A nanobody against a polymerase beta nucleotidyltransferase domain

We start with a nanobody that sits against its target mainly through CDR2 and CDR3, with a little help from the framework. The target is a polymerase beta nucleotidyltransferase domain-containing protein from the Patescibacteria group. Every structure here is computed, and so is every verdict on whether a change helps, harms or preserves binding; nothing is measured.

The target sequence: MTDINQIVKNLKKYKPEKIILFGSHAWGKPNASSDVDILVVKKSKLSRRIRTAQAEKFLGALPYPVDVFVYTPGEIERRKELGDFFINLILKKGQVIYERR

The starting nanobody: QVQLQESGGGLVQPGGSLRLSCAASGFTFSSYGMSWVRQAPGEGREWVSYIKRGGGTKYYADSVKGRFTIARDNVKNTLYLLMDSLKSDDTAVYYCARQDPYYPFGSGPEDFDVWGQGTQVTVSS

Co-folded model of the target and the binder:
Amino acid sequence: MTDINQIVKNLKKYKPEKIILFGSHAWGKPNASSDVDILVVKKSKLSRRIRTAQAEKFLGALPYPVDVFVYTPGEIERRKELGDFFINLILKKGQVIYERR
Amino acid sequence: QVQLQESGGGLVQPGGSLRLSCAASGFTFSSYGMSWVRQAPGEGREWVSYIKRGGGTKYYADSVKGRFTIARDNVKNTLYLLMDSLKSDDTAVYYCARQDPYYPFGSGPEDFDVWGQGTQVTVSS
């Protein structure tokens, strides 16, 4: 059973600016094998590889598959300006499940 | 050596159909998201379609949605693009591309770390 509240609880410890649920769990018809797709927006000077590893560590072991991806606010803005299909789709149809004030 | 090799391109009339194949070797194909990207003459590369590593999640550019179908066979290490109702605007070189594992959801050139050589699709009457 997918537990979005547990995902948010775990990832809040990473201190992100925003967490967005996307994919089948946000706008599709998920099944038992569907990954939970999570975009984390986090201010950071670290590489995308390291940011992803950090987020995965905070997320921890969960009884369902979670794909987490970490973008900085600057990367989000640049991809919006370039018309990136995925970033625009996620921002348009994704469900913001956490946002820092 | 990591390789992607496309095949199945050709000349078709408007309204026609084609199936593109992309044979993958030198890496664990089933662990990666995959995309098709096309480039028309004199234009930049345009992302066409994406399929997640498990095959259950698929996305399409608006320009091809409803006409193209992406599929993968993780046993044969092959990616497919089924193209129906082809239009002259679909004329391009079609590339098979592997998503970068650290930017697995992106449609720009930096989001793909392995490219095939491309196969030409020409839609002409």

Numbering runs sequentially along each chain, without an antibody scheme. The nanobody's W47, Y50 and Y59 gather around F86 on a target helix. Its K52 and R53 form salt bridges to an acidic patch on the target, made of D35, D37 and D67. In CDR3, Y102 and Y103 lie against target R48, P104 and F105 meet target F69, S107 hydrogen-bonds to target D84, and E110 and D111 pair with target R79. Each step makes a change to the best design so far, which we call the reference, and is compared with it.

We begin with T57E, in CDR2. Against the target, this form is predicted to perform better than the starting design. The threonine has no steady contact, while the longer glutamate hydrogen-bonds to target S24. That bond seems to outweigh a like charge near target D37 and some losses elsewhere, including the salt bridge from K52 to target D35. We carry T57E forward.

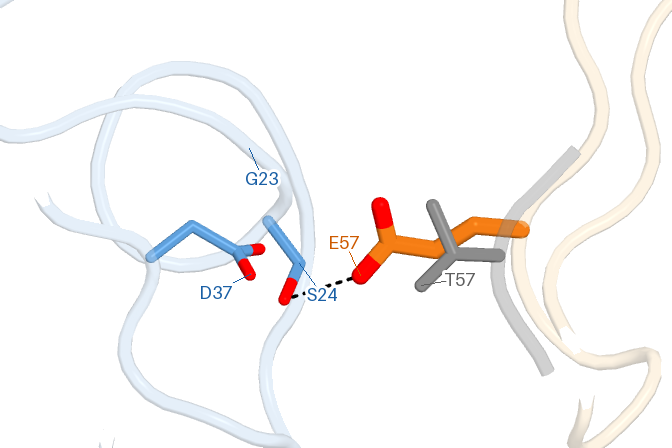
T57E beside target G23, S24 and D37, with the old side chain in gray, the new one in orange and target residues in blue. Dashes in these pictures mark polar contacts in a single prediction; the text goes by what most predictions agree on, which may be fewer bonds.

If we introduce P104L, in CDR3, we see tighter predicted binding. Proline rests only on target F69. Leucine keeps that contact, reaches target F22, L39, Y71 and I90, and makes a backbone hydrogen bond to Y71. It probably fills a hydrophobic pocket that proline leaves mostly empty. P104L joins the reference.

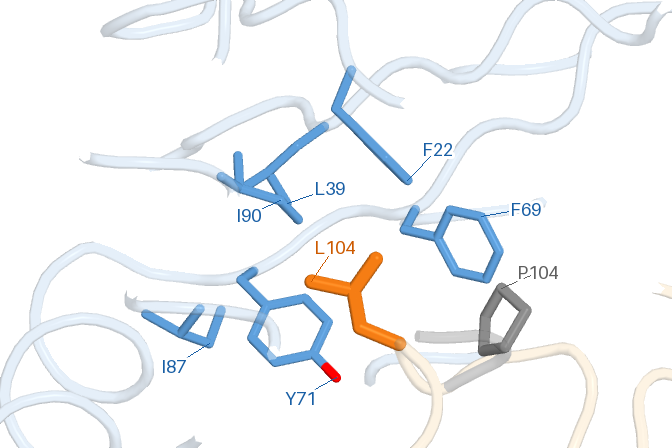
P104L among target F22, L39, F69, Y71 and I90, with the old binder laid onto the new pose.

The likely effect of Y59I, in CDR2, is that modelled binding gets much weaker. In the reference, the tyrosine hydrogen-bonds to target W27 and lies across W27, F85, F86 and L89. Isoleucine keeps only F86. It is hydrophobic, but it has no hydroxyl and is apparently too short to span this surface. We keep the tyrosine.

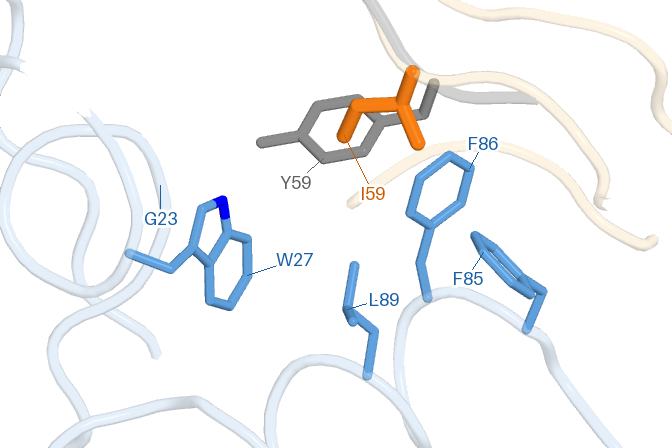
Y59I with target W27, F85, F86 and L89.

The Y102G form, changed in CDR3, is predicted to perform worse than the reference. The tyrosine leans on target R48, R49 and T52 and hydrogen-bonds to R49, whereas glycine only grazes the target. An aromatic ring lies well against arginine side chains, and losing that cover on the helix is the probable cost. Y102 stays.

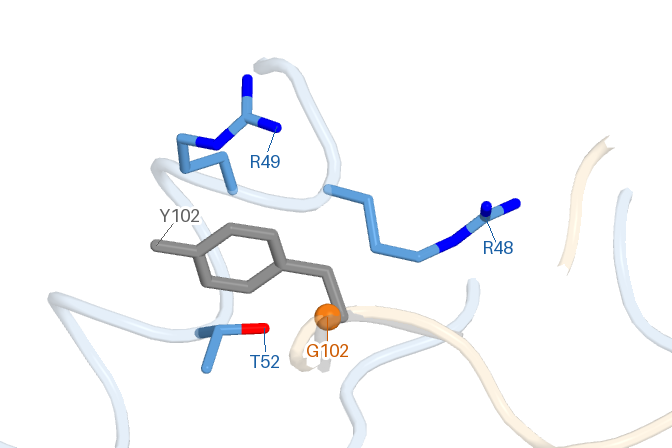
Y102G beside target R48, R49 and T52.

If we introduce S107N, further along CDR3, we see looser predicted binding. Serine sits against target D84 and hydrogen-bonds to both it and target R79. Asparagine is left with a backbone hydrogen bond to D84, and the nanobody's Y103 loses its bond to target R48. The small hydroxyl seems to fit where the larger amide does not, so we keep serine.

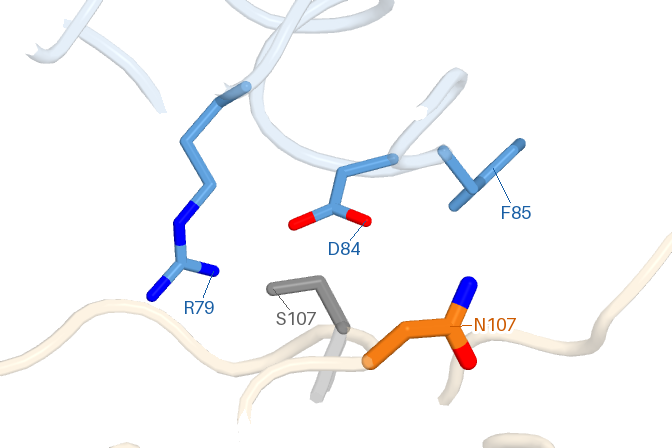
S107N with target R79, D84 and F85.

The expected effect of G108L, next door, is that binding gets stronger. Glycine makes no lasting contact, but leucine settles against target R79, L82 and D84. Elsewhere, the nanobody's W47, Y103 and F105 pick up contacts with target F86, R79 and D37, respectively. A side chain here plausibly covers unused surface and helps seat the loop. G108L joins T57E and P104L in the reference.

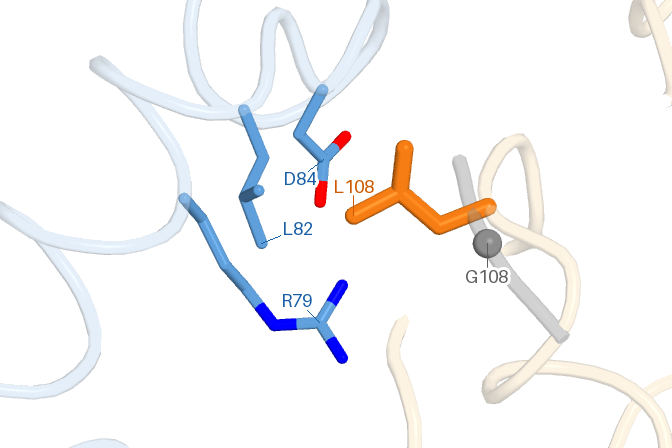
G108L beside target R79, L82 and D84.

Against the target, the Y59W form is computed to perform worse than the reference. Tryptophan still touches target F85 and F86, but gives up L89 and W27, including the hydrogen bond. A larger ring does not buy more contact, which suggests that tyrosine's particular shape and hydroxyl matter. The reference is unchanged.

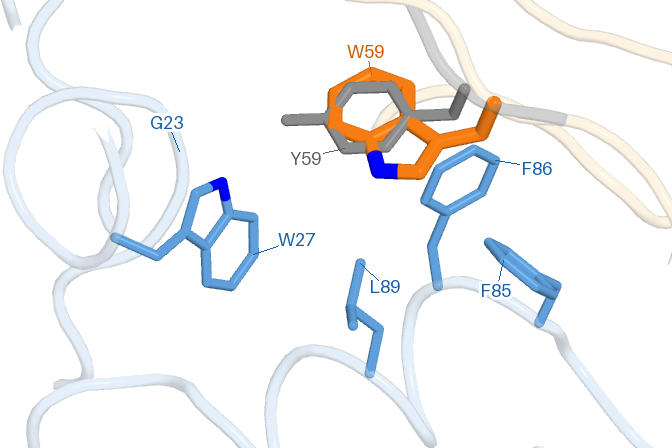
Y59W with target W27, F85, F86 and L89.

With S107W, we see much looser predicted binding. In the present reference, serine hydrogen-bonds to target D84 and the backbone of F85, and touches F86. Tryptophan still bonds to D84, but lies against target G83 and D84 and loses F85 and F86. The nanobody's W47 and Y50 also come off F86, and its Y59 loses the bond to target W27, as though the bulk wedges this region open. Serine stays.

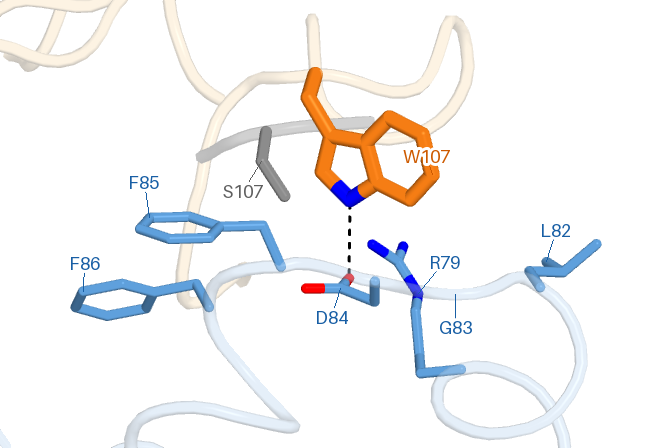
S107W among target R79, L82, G83, D84, F85 and F86.

The predicted effect of Y50K, in CDR2, is that binding gets much weaker. Lysine touches target F86 just as tyrosine does, so the direct contact does not explain the drop. Contacts shift along CDR3, with some gained and others lost, such as Y102 with target R48. One reasonable inference is that a flexible, charged side chain is a poor substitute for a ring beside phenylalanine. We set this change aside.

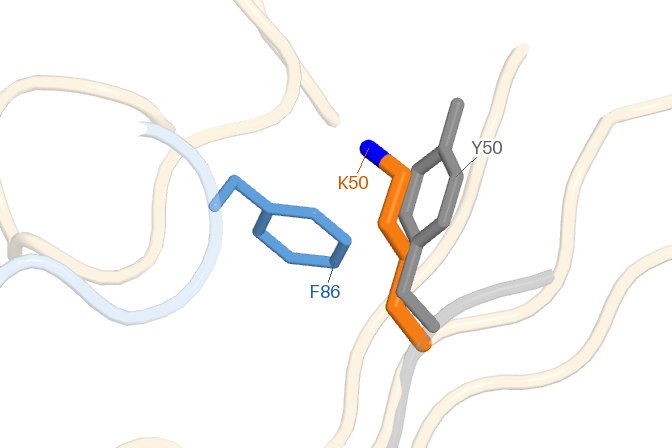
Y50K beside target F86.

The S107I form is predicted to perform far worse than the reference. Isoleucine rests on target D84 without serine's hydrogen bonds or its contact with F86, and again the nanobody's W47 and Y50 part from target F86. A branched, nonpolar side chain cannot replace the hydroxyl and probably crowds the site too. We keep serine.

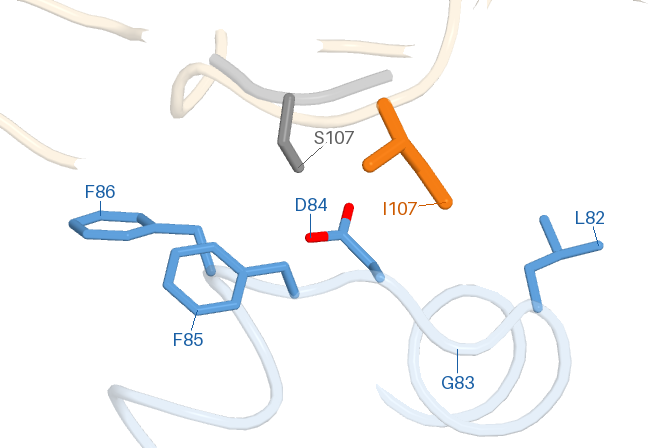
S107I with target L82, G83, D84, F85 and F86.

If we introduce Y50R, the calculation gives much looser binding. Arginine keeps the contact with target F86, but the nanobody's Y102, Y103 and L108 lose their packing against target R48, R79 and D84, respectively. As with lysine, a positive charge appears unwelcome in this aromatic cluster. Y50 remains.

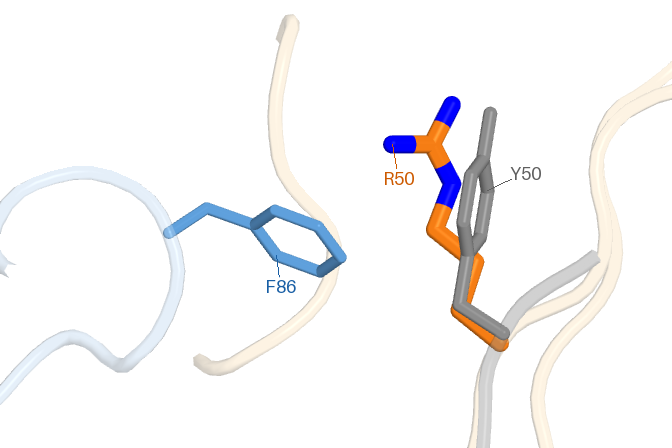
Y50R beside target F86.

The expected effect of R53Y, in CDR2, is that binding gets neither stronger nor weaker. Arginine forms salt bridges with target D35 and D67. Tyrosine hydrogen-bonds to the same aspartates and rests against D35, which seems to make up for the missing charge. With no clear gain, the reference keeps arginine.

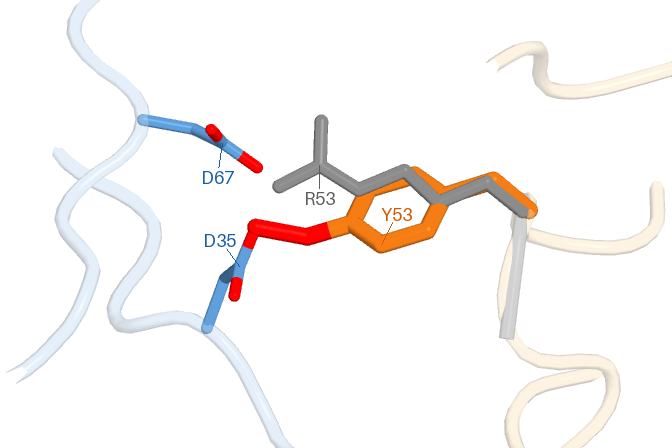
R53Y with target D35 and D67.

Against the target, the L108K form is predicted to perform on a par with the reference. Lysine loses leucine's contact with target R79, but still lies along L82 and D84 and adds a hydrogen bond to the backbone of L82. Its long carbon chain presumably does much of leucine's job. We stay with leucine.

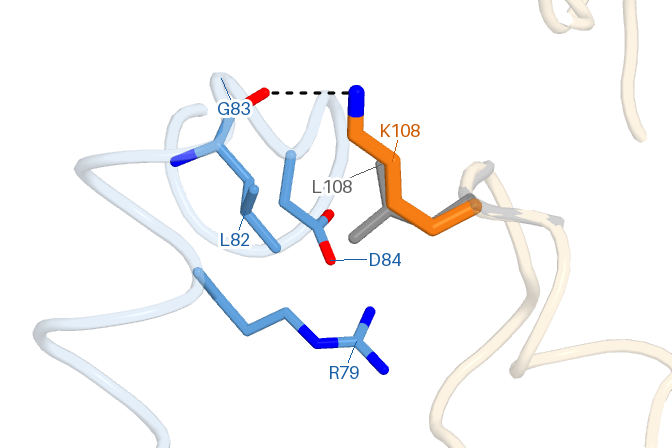
L108K beside target R79, L82, G83 and D84.

If we introduce P101V, in CDR3, predicted binding holds steady. Proline and valine each only brush target F69, so there seems little to gain or lose in the exchange. Proline stays in the reference.

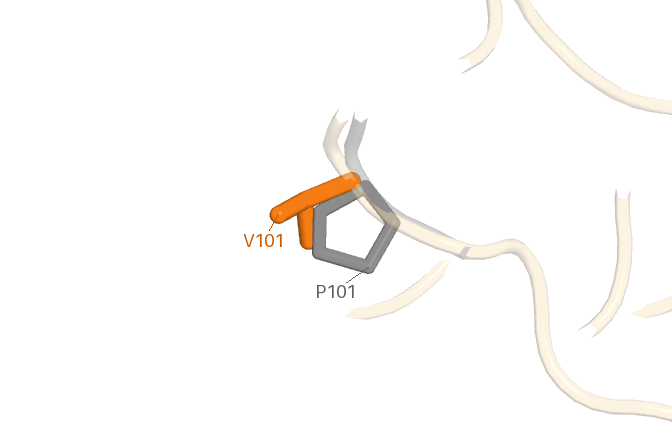
P101V, with no target residue close enough to be drawn.

The likely effect of Y59A is that computed binding gets much weaker. Alanine keeps a contact with target F86 but loses W27, F85 and L89. The losses spread to CDR3, where S107 gives up its bond to the backbone of target F85 and L108 leaves target D84. The tyrosine may therefore steady the wider interface as well as making its own contacts, and we keep it.

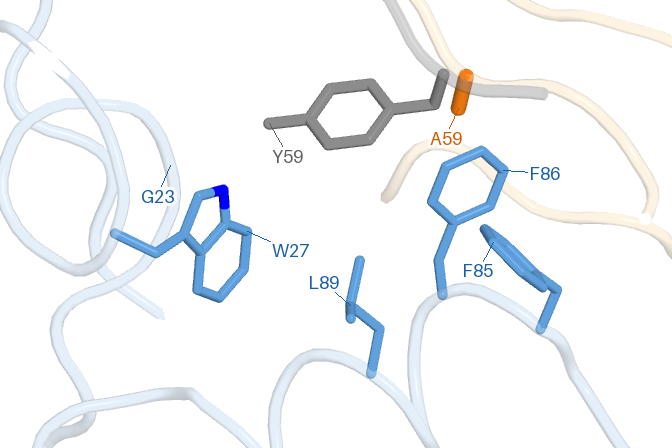
Y59A with target W27, F85, F86 and L89.

The R53K form is predicted to perform about as well as the reference. Lysine makes the same salt bridges to target D35 and D67, so this acidic patch does not appear to need arginine's particular shape. The change is not carried forward.

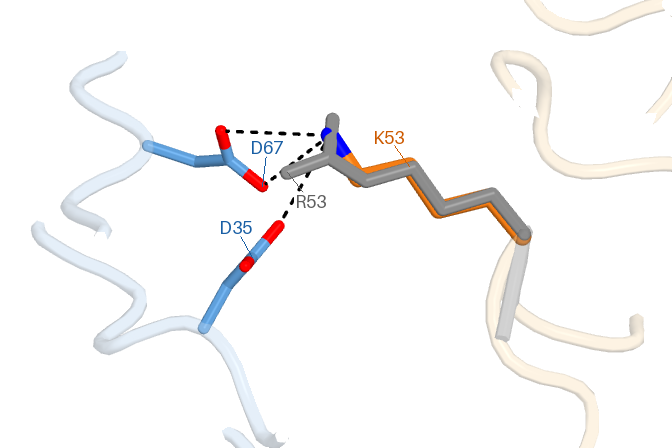
R53K with target D35 and D67.

If we introduce S107Y, we see looser predicted binding. Tyrosine lies against target D84 and F85 and trades serine's hydrogen bonds for one to the backbone of target G83. Meanwhile, the nanobody's W47 and Y50 lose target F86, and its Y59 no longer rests on target W27. The new contacts apparently do not repay the disturbance, and serine stays.

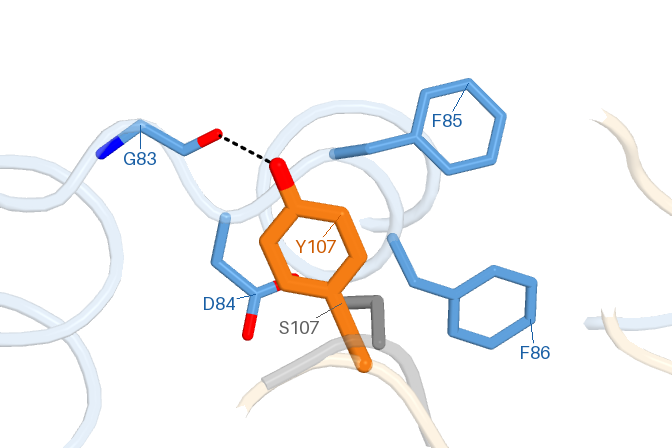
S107Y with target G83, D84, F85 and F86.

The best design in this ranked series is T57E+P104L+G108L. It is predicted to bind far better than the start, and its interface is modelled with confidence.

Its sequence: QVQLQESGGGLVQPGGSLRLSCAASGFTFSSYGMSWVRQAPGEGREWVSYIKRGGGEKYYADSVKGRFTIARDNVKNTLYLLMDSLKSDDTAVYYCARQDPYYLFGSLPEDFDVWGQGTQVTVSS

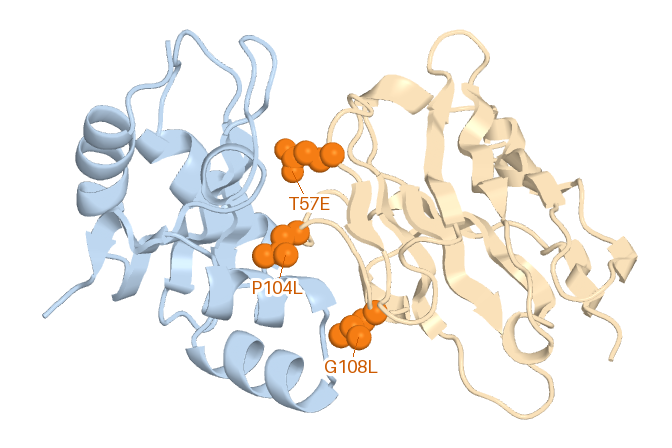
The whole final complex, with the target in pale blue, the nanobody in pale orange and the side chains of T57E+P104L+G108L as orange spheres.

So what does this target want from a binder? The predictions favor a hydrophobic center, with the nanobody's W47, Y50 and Y59 around target F86, and a leucine at 104, beside F105, in the pocket lined by target F22, L39, F69, Y71 and I90. At binder position 59 they prefer tyrosine to the smaller and larger replacements tried, and at 102 they prefer its ring to a bare backbone. At 107 they favor a small, hydrogen-bonding serine. Every larger residue tried there does worse, though size alone does not set the penalty.

Around that center, the predictions favor a glutamate at binder position 57 that reaches target S24. Position 53 accepts arginine, lysine or tyrosine, all able to donate hydrogen bonds to target D35 and D67. Position 108 does well with a side chain long enough to lie against target L82, whether leucine or lysine, and 101 takes proline or valine. The salt bridges from the nanobody's K52, E110 and D111 are part of the final interface, but no step tests them. What the predictions warn against most strongly is a positive charge at 50, a short aliphatic side chain at 59, and tryptophan or isoleucine at 107.